# Reshaping a minibinder against a gluconate 2-dehydrogenase subunit 3 family protein

A tyrosine, with a lysine about one helical turn to either side, marks the site examined here, offering a broad aromatic face between flexible, positively charged neighbors. It belongs to the target, a gluconate 2-dehydrogenase subunit 3 family protein from the Bacteroidota/Chlorobiota group, possibly a single domain of it.

Target sequence: MIPQFKNLNESEKTALLDAPALIAVLIAGADNNIDEKEINYSEKIAHYRAGNNESMLQDYYLEVDKFIHDAIAQQINTLPKDLIERQNILSEELAKLNEILPKLDKGFATELYKSYLTFATSVAKSSGGLWGYASITPEEERLLGLSMINNPAL

Starting binder, 90 residues: NLVKELKELIDKFDKDKKAKKPKDFFFSKKNSKVIEKLDKYLKENDDSDDDEVYQYLFQLSLSIDDIDDKDKFIKKAKKLIDKAEEELSQ

A model of the two together, with the target as the first chain:
Amino acid sequence: MIPQFKNLNESEKTALLDAPALIAVLIAGADNNIDEKEINYSEKIAHYRAGNNESMLQDYYLEVDKFIHDAIAQQINTLPKDLIERQNILSEELAKLNEILPKLDKGFATELYKSYLTFATSVAKSSGGLWGYASITPEEERLLGLSMINNPAL
Amino acid sequence: NLVKELKELIDKFDKDKKAKKPKDFFFSKKNSKVIEKLDKYLKENDDSDDDEVYQYLFQLSLSIDDIDDKDKFIKKAKKLIDKAEEELSQ
Repeated sequence: MIPQFKNLNESEKTALLDAPALIAVLIAGADNNIDEKEINYSEKIAHYRAGNNESMLQDYYLEVDKFIHDAIAQQINTLPKDLIERQNILSEELAKLNEILPKLDKGFATELYKSYLTFATSVAKSSGGLWGYASITPEEERLLGLSMINNPAL
Repeated sequence: NLVKELKELIDKFDKDKKAKKPKDFFFSKKNSKVIEKLDKYLKENDDSDDDEVYQYLFQLSLSIDDIDDKDKFIKKAKKLIDKAEEELSQ
């Protein structure tokens, strides 16, 4: 149960819960081949965040953790293999959050947005470990800003 | 050994009034040996989902990137490293 989603319909809740899976595939597949190591790392991040009982996002990531593996698999199985088409579809789906985030408490939406940015960066650098900034490709770097999602703090 | 080195590094960060952001402090060249040990540990144990020490150190590594506020980071990091140390002593 995510108390902050009480005023959202089921489609809106699903869109927010799918966002980490969409981001994971977007970043892990930024150079055309979907990097399975980055996919596995993304699932660990979601699991870690679900265990963080000091975070206002814990209930959200508890739900994400339940489904992120299957959600990623579904995205990989259904998305086009063409890189540009894949990125456009993922960007369009993520852009739908712009109609939803303003319906949330502003503080919660801001923290959720920040968590998407750190999630993307952590996935991108996972191939190089903790020193992984050098492993971020130019393609991944362009996507890390998640420009299709508006900052709800503004 | 690694846990003790990380505990000392967290305490050093806490006491360094000029150090403001965890990323800048922990990923600096002067601390690279300890962070390389952490990185190696996490890579070698990445399939250890029921290892409590791995879980605490993994959370610590993500906190360096996720938490910009020094006081919030120190509070979280000290709890994680103390739990890791406690687990190793059992």

All structures and effects described here came from computational prediction, not measurement, and real binding may differ. Each round made replacements in the binder, building on the best design so far, and was compared with that design. At the outset, the binder had no reliably predicted position on the target.

## Round 1: D65W

D65W, in the binder's fourth helix, was predicted to be harmful. It traded a small acidic side chain for a large aromatic one, but neither version settled on the target, so contacts could not explain the difference. The starting design stayed.

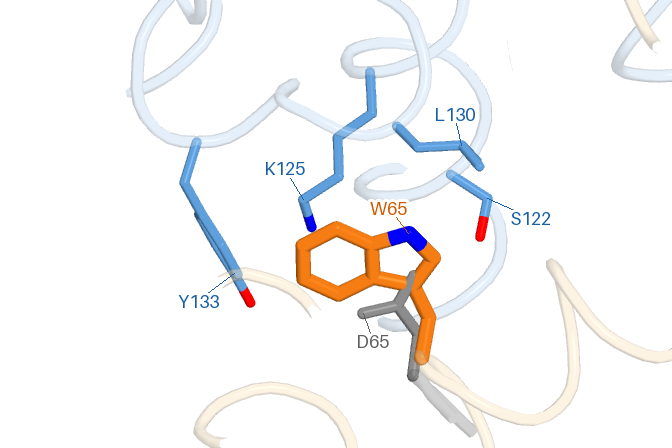
D65W near target Ser122, Lys125 and Tyr133, with the old side chain in gray, the new one in orange and target residues in blue. Each close-up shows one of several predicted models, with close polar atoms joined by dashes; only those that persist from model to model count as bonds in the text.

## Round 2: S61A and D65Q

With S61A and D65Q, both in the fourth helix, predicted binding was weaker. The pair removed a hydroxyl and a negative charge one turn apart. The binder's placement remained too uncertain to suggest a reason, and both were dropped.

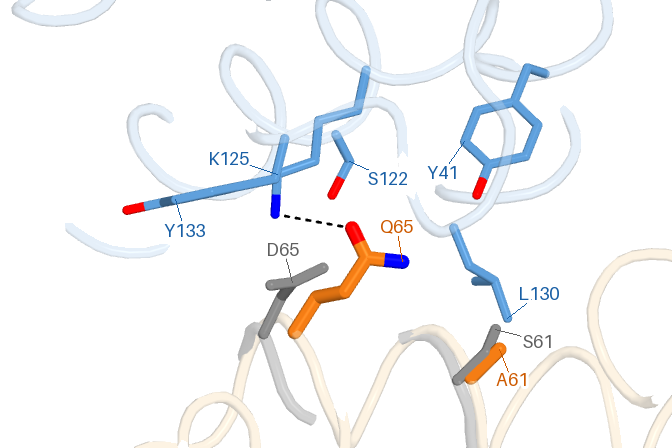
S61A and D65Q with target Tyr41, Ser122, Lys125 and Tyr133.

## Round 3: K23V and S28T

K23V in the second helix and S28T in the following loop were predicted to be harmless, though no help. Both introduced short, branched side chains, yet no dependable interface appeared. Neither was kept.

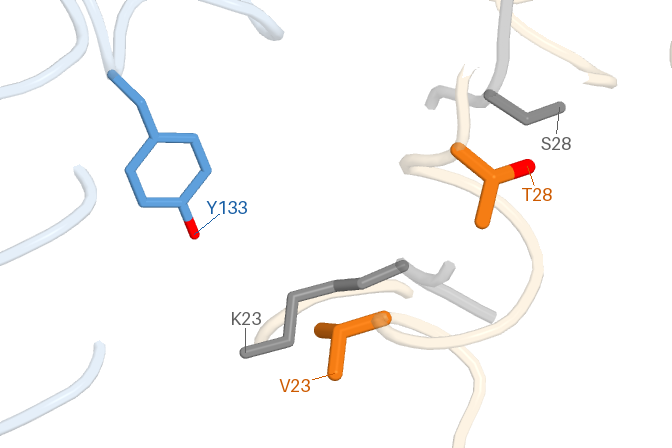
K23V and S28T with target Tyr133.

## Round 4: I35F and S61V

Predicted affinity was essentially unchanged by I35F in the third helix and S61V in the fourth. Extra nonpolar bulk at these positions did not give the binder a definite place on the target, and the starting design stood.

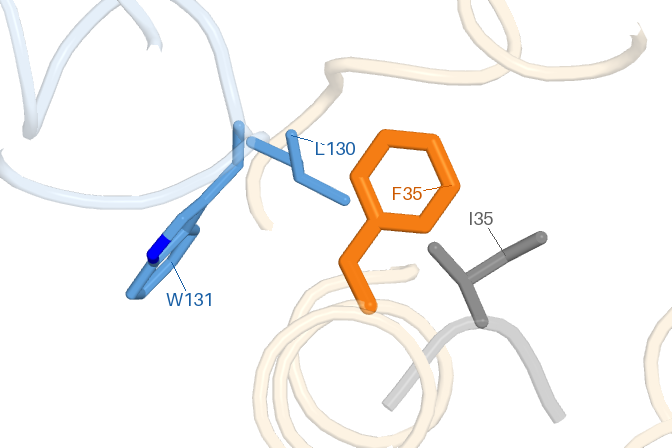
I35F with target Leu130 and Trp131.

## Round 5: D39M, L62Y and K76H

The combination of D39M, L62Y and K76H, in the third, fourth and fifth helices respectively, was computed to be unfavorable. It removed an acid, enlarged a leucine and replaced a lysine with a mostly neutral ring. With no trustworthy contacts to compare, the cause stayed unknown, and the set was discarded.

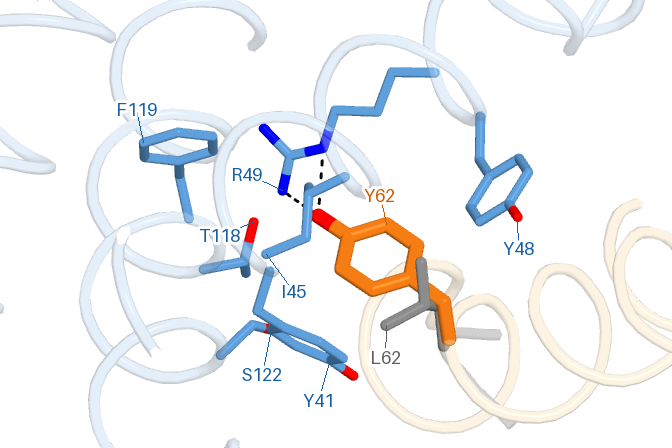
L62Y with target Ile45, Tyr48, Arg49 and Phe119.

## Round 6: K79E

K79E, a charge reversal in the fifth helix, was predicted to be tolerated, with no real gain. The binder still lacked a settled position, and the replacement was not carried forward.

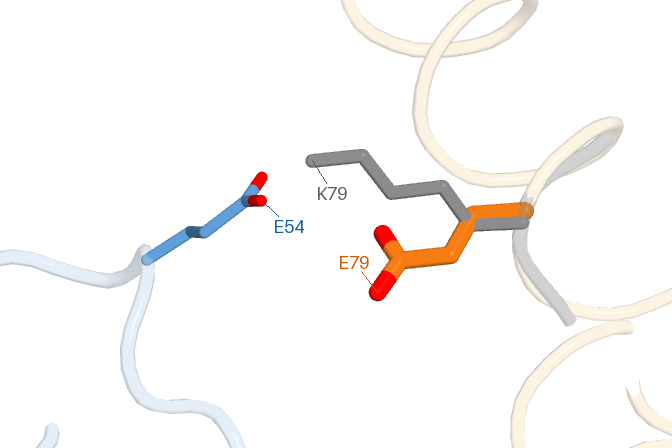
K79E with target Glu54.

## Round 7: D47M, F58D and Q59I

Predicted affinity was lower with D47M, in the loop after the third helix, and F58D and Q59I, in the fourth helix. Together they moved an acid from loop to helix and removed an aromatic ring. Again the complex was too uncertain to interpret, and the starting design remained the best so far.

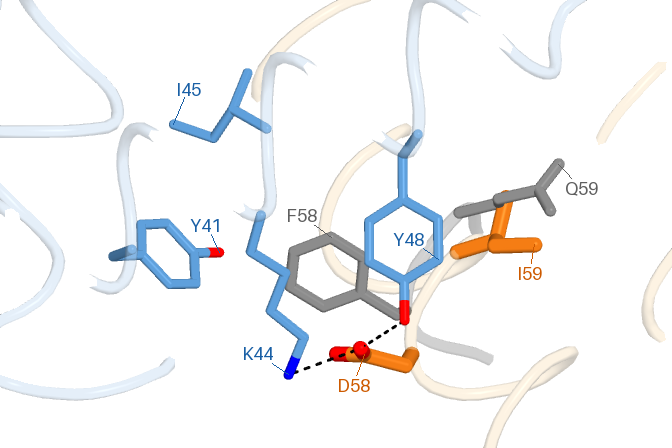
F58D and Q59I with target Tyr41, Lys44, Ile45 and Tyr48.

## Round 8: K43I and D46I

K43I in the third helix and D46I in the loop beyond it made predicted binding far stronger. For the first time, the binder took up a well-defined position. Its Ile43 rested against target Lys37, Tyr41 and Ser126. Its Ile46 lay against target Lys37, Asn40, Tyr41 and Lys44, and formed a backbone hydrogen bond to Lys44.

Lysine is charged only at its tip, so its hydrocarbon stem can join a tyrosine ring to form a nonpolar patch. The isoleucines probably suited that patch better than charged residues did, and removing binder Lys43 may also have eased repulsion. Their separate contributions were unknown, and both were carried forward.

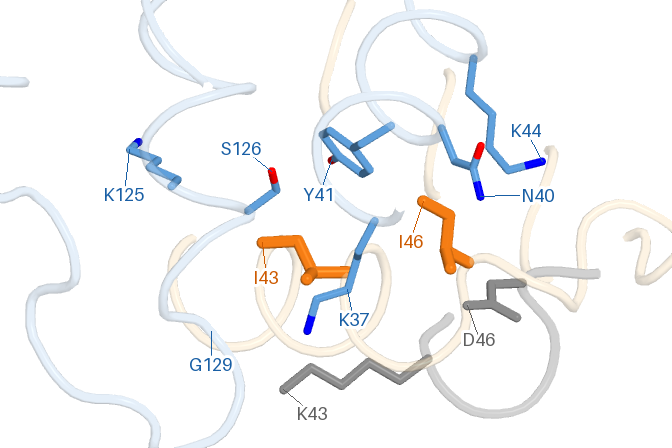
K43I and D46I with target Lys37, Asn40, Tyr41, Lys44 and Ser126.

## Round 9: Q55L

Q55L, in the fourth helix, was predicted to be damaging. Glutamine and leucine both leaned on target Tyr48, but contacts changed elsewhere. Binder Asp39 lost its salt bridge to target Lys125, and binder Gln59 left Tyr48. Meanwhile, binder Phe27 and Asp65 engaged Lys125, and binder Asp66 gained a hydrogen bond to target Thr118.

The losses may have outweighed the gains, though the contacts did not settle this. Gln55 was retained.

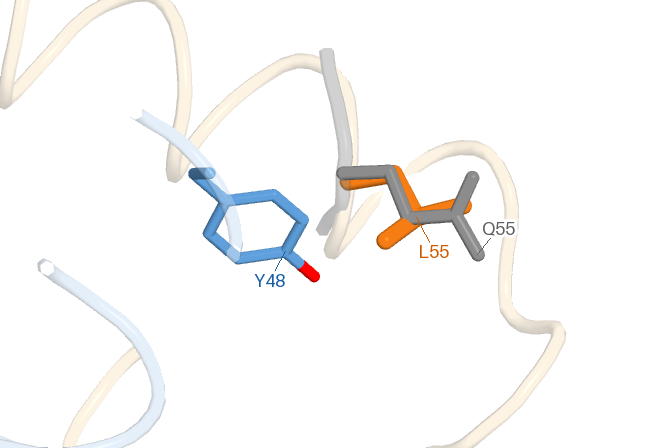
Q55L with target Tyr48.

## Round 10: S32E, Y54I and D65I

S32E in the third helix, together with Y54I and D65I in the fourth, was predicted to be advantageous. The binder shifted on the target. Where its Asp65 had touched only target Thr118, Ile65 also reached Thr121, Ser122 and Lys125, plausibly matching their methyl and methylene groups.

Binder Glu32 hydrogen-bonded to the backbone of target Ala134, whereas the serine had lacked a steady partner. Binder Ile54 gave up the tyrosine's faint contacts with target Tyr41, Lys44 and Tyr48.

Elsewhere, binder Asp47 gained a salt bridge to target Lys37 and a hydrogen bond to target Asn40. Binder Asp68 left both a repulsive neighbor, target Glu111, and a salt bridge partner, target Lys114. No single replacement could be credited, and all three entered the best design so far.

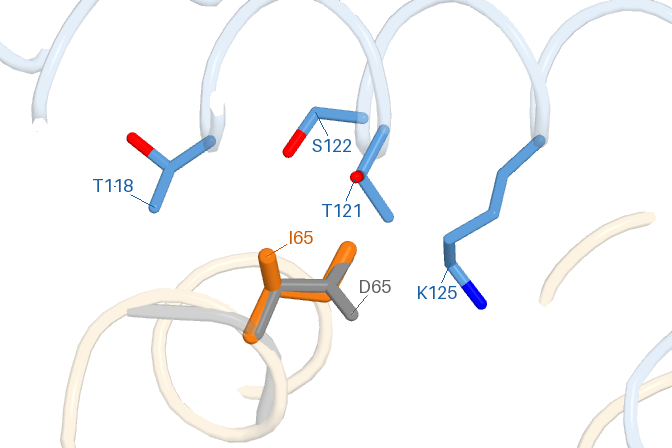
D65I with target Thr118, Thr121, Ser122 and Lys125, the old binder overlaid on the new pose.

## Round 11: F27Q and I46Y

Predicted affinity was much lower after F27Q in the second helix and I46Y in the loop after the third. Binder Phe27 had covered target Lys125 and Tyr133 and shared a backbone hydrogen bond with target Ala134, but glutamine only grazed Lys125. Binder Tyr46 kept target Asn40, Tyr41 and Lys44 while losing Lys37.

The binder moved, and its Ile43 and Asp47 also lost their contact and salt bridge with Lys37. The missing ring at position 27, extra bulk at 46, or both could have been responsible. Neither was kept.

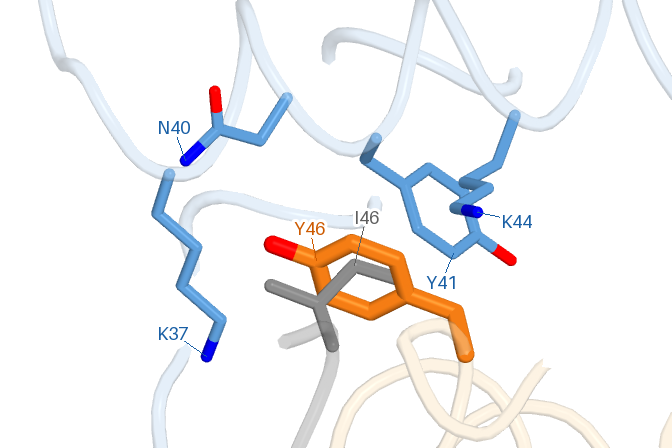
I46Y with target Lys37, Asn40, Tyr41 and Lys44.

## Round 12: D39E and L62R

D39E in the third helix and L62R in the fourth were computed to be strongly unfavorable, and the binder lost its defined position. Its Asp39 had made a salt bridge to target Lys125 and a hydrogen bond to target Tyr133, while its Leu62 had sat against target Ile45.

Glutamate kept the charge but may have been too long for that geometry. Arginine put a positive charge where a nonpolar contact had been, on a lysine-rich face. Either could have done the damage, and both were dropped.

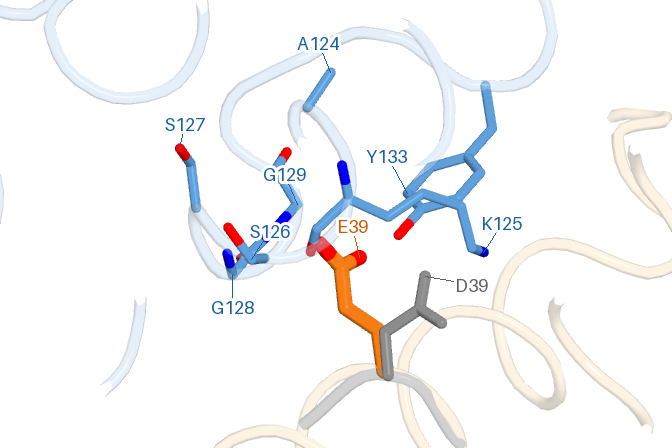
D39E with target Lys125 and Tyr133, the variant overlaid on the earlier design's pose.

## Round 13: E36G, D39E and F58L

With E36G and D39E in the third helix and F58L in the fourth, predicted binding was far weaker. No credible arrangement survived. Binder Glu36 had only brushed target Tyr133, but glycine tends to loosen helices. Binder Phe58 had spanned target Tyr41, Lys44, Ile45 and Tyr48, a patch that the smaller leucine might not cover.

D39E had now appeared in two collapsed interfaces, making it a suspect, although it was never tried alone. The round 10 design stayed.

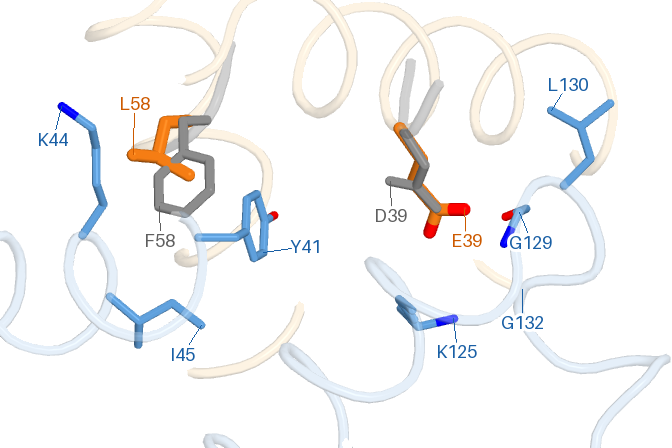
F58L and D39E with target Tyr41, Lys44, Ile45 and Lys125.

## Round 14: I54F

I54F, alone in the fourth helix, was predicted to be helpful. Binder Ile54 had no consistent partner, whereas phenylalanine lay against target Lys44. The longer, flat side chain probably reached the lysine's stem better. The original tyrosine had only skimmed it, though in a different pose.

The gain came even though binder Ile43 lost contact with target Lys37 and Tyr41. Phe54 was carried forward.

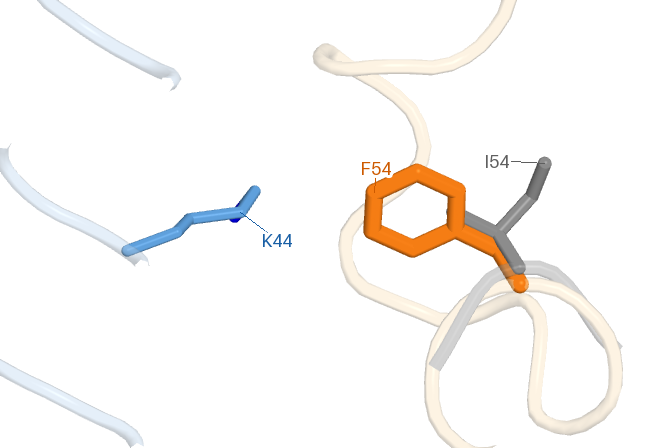
I54F with target Lys44.

## Round 15: L42M, Q59H and S61Q

L42M in the third helix, with Q59H and S61Q in the fourth, was predicted to be very damaging. Locally, little looked amiss. Binder Met42 met target Tyr41 more fully than leucine had, and binder Gln61 hydrogen-bonded to that tyrosine, which serine had hardly reached. Binder His59 kept the contact with target Tyr48, and binder Lys76 gained a hydrogen bond to it.

However, binder Phe58 parted from Tyr48, binder Ile65 parted from target Lys125, and the backbone of binder Ile46 lost a hydrogen bond to target Asn40. Crowding around Tyr41 may have disturbed these contacts. The set was discarded.

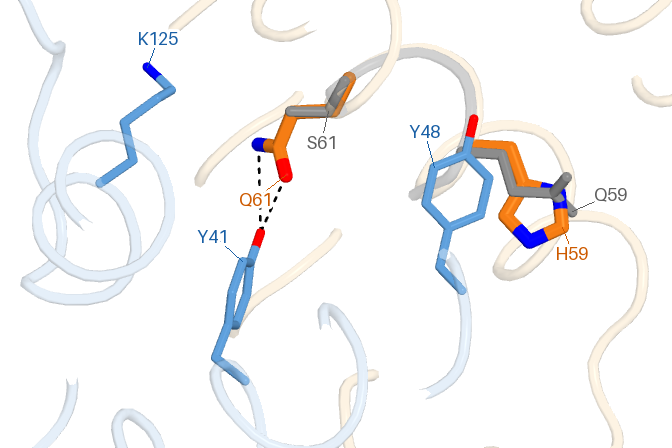
Q59H and S61Q with target Tyr41, Tyr48 and Lys125.

## Round 16: K23R, E32S and I65Y

Predicted affinity was lower with K23R, E32S and I65Y, in the second, third and fourth helices respectively. Binder Arg23 made a new, glancing contact with target Thr118, and binder Ser32 skimmed target Tyr133 as the glutamate had by then. Binder Tyr65 kept isoleucine's partners, target Thr118, Thr121, Ser122 and Lys125, and added a hydrogen bond to Lys125.

These contacts did not explain the decline. The round 14 design remained the best so far.

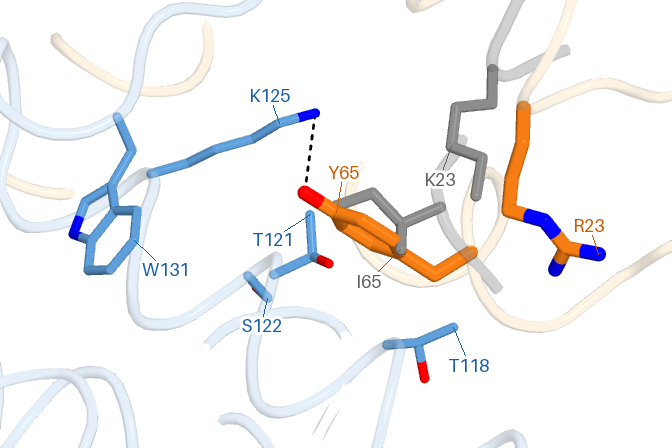
K23R and I65Y with target Thr118, Thr121, Ser122 and Lys125.

## Round 17: L62A and D66N

L62A and D66N, one turn apart in the fourth helix, were predicted to be severely harmful, leaving the binder without a reliable placement. Its Leu62 had nestled against target Ile45 and Tyr48, and its Asp66 had formed a salt bridge to target Arg49 and a hydrogen bond to target Thr118.

Alanine probably left a gap, while asparagine preserved the aspartate's shape but not the charge needed for a salt bridge. The two effects could not be separated, and neither replacement was kept.

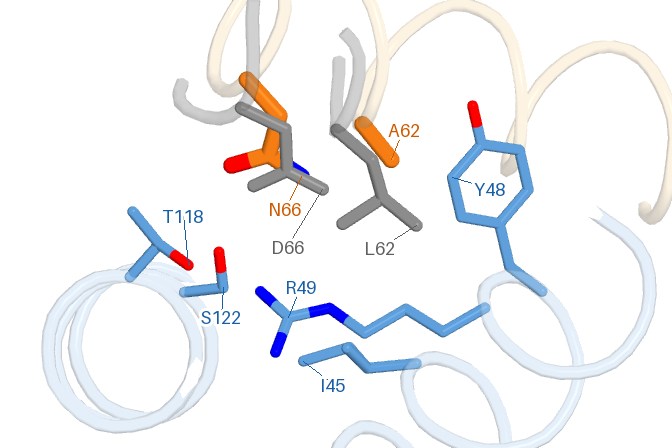
L62A and D66N with target Ile45, Tyr48, Arg49 and Thr118.

## The final design

The best design overall came from round 14 and differed from the start by S32E, K43I, D46I, Y54F and D65I. Its interface was modelled with confidence, and its predicted binding was far stronger than that of the start.

Final sequence: NLVKELKELIDKFDKDKKAKKPKDFFFSKKNEKVIEKLDKYLIENIDSDDDEVFQYLFQLSLSIIDIDDKDKFIKKAKKLIDKAEEELSQ

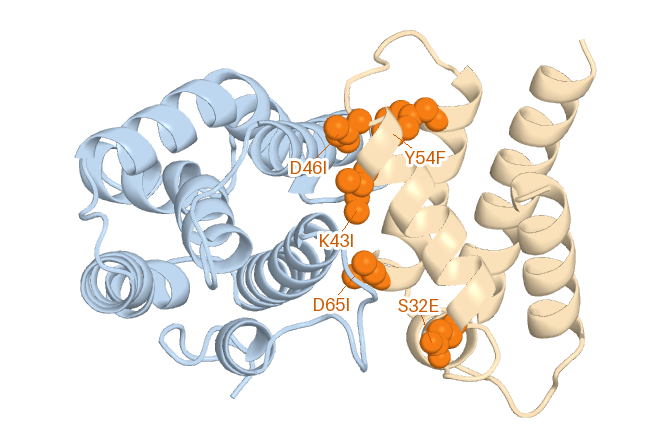
The whole final complex, with the target in pale blue, the binder in pale orange and side chains that differ from the start as orange spheres.

## What the predictions favored at this site

The predictions favored nonpolar cover for the target helix running from Lys37 to Tyr48. Binder Ile46 covered one end, Phe58 and Leu62 covered the region around target Ile45 and Tyr48, and Phe54 lay on target Lys44. Glutamines at binder positions 55 and 59 flanked Tyr48. On the target helix carrying Thr118 to Ser126, the favored binder residues were compact isoleucines at 43 and 65 and an aromatic ring at 27.

Around this nonpolar surface, short acidic side chains answered the target's positive charges. Binder Asp39 paired with target Lys125, Asp47 with Lys37, Asp49 with Lys44 and Asp66 with Arg49.

The predictions argued against leucine at binder position 55. More tentatively, since these replacements came in groups, they discouraged shrinking or charging Phe58 and Leu62, removing the ring of Phe27, lengthening Asp39, neutralizing Asp66, placing tyrosine at 46 or 65, and crowding target Tyr41. Added hydrogen bonds did not guarantee higher predicted affinity, and the favored designs matched nonpolar side chains to rings and lysine stems while leaving aspartates to meet the charged tips.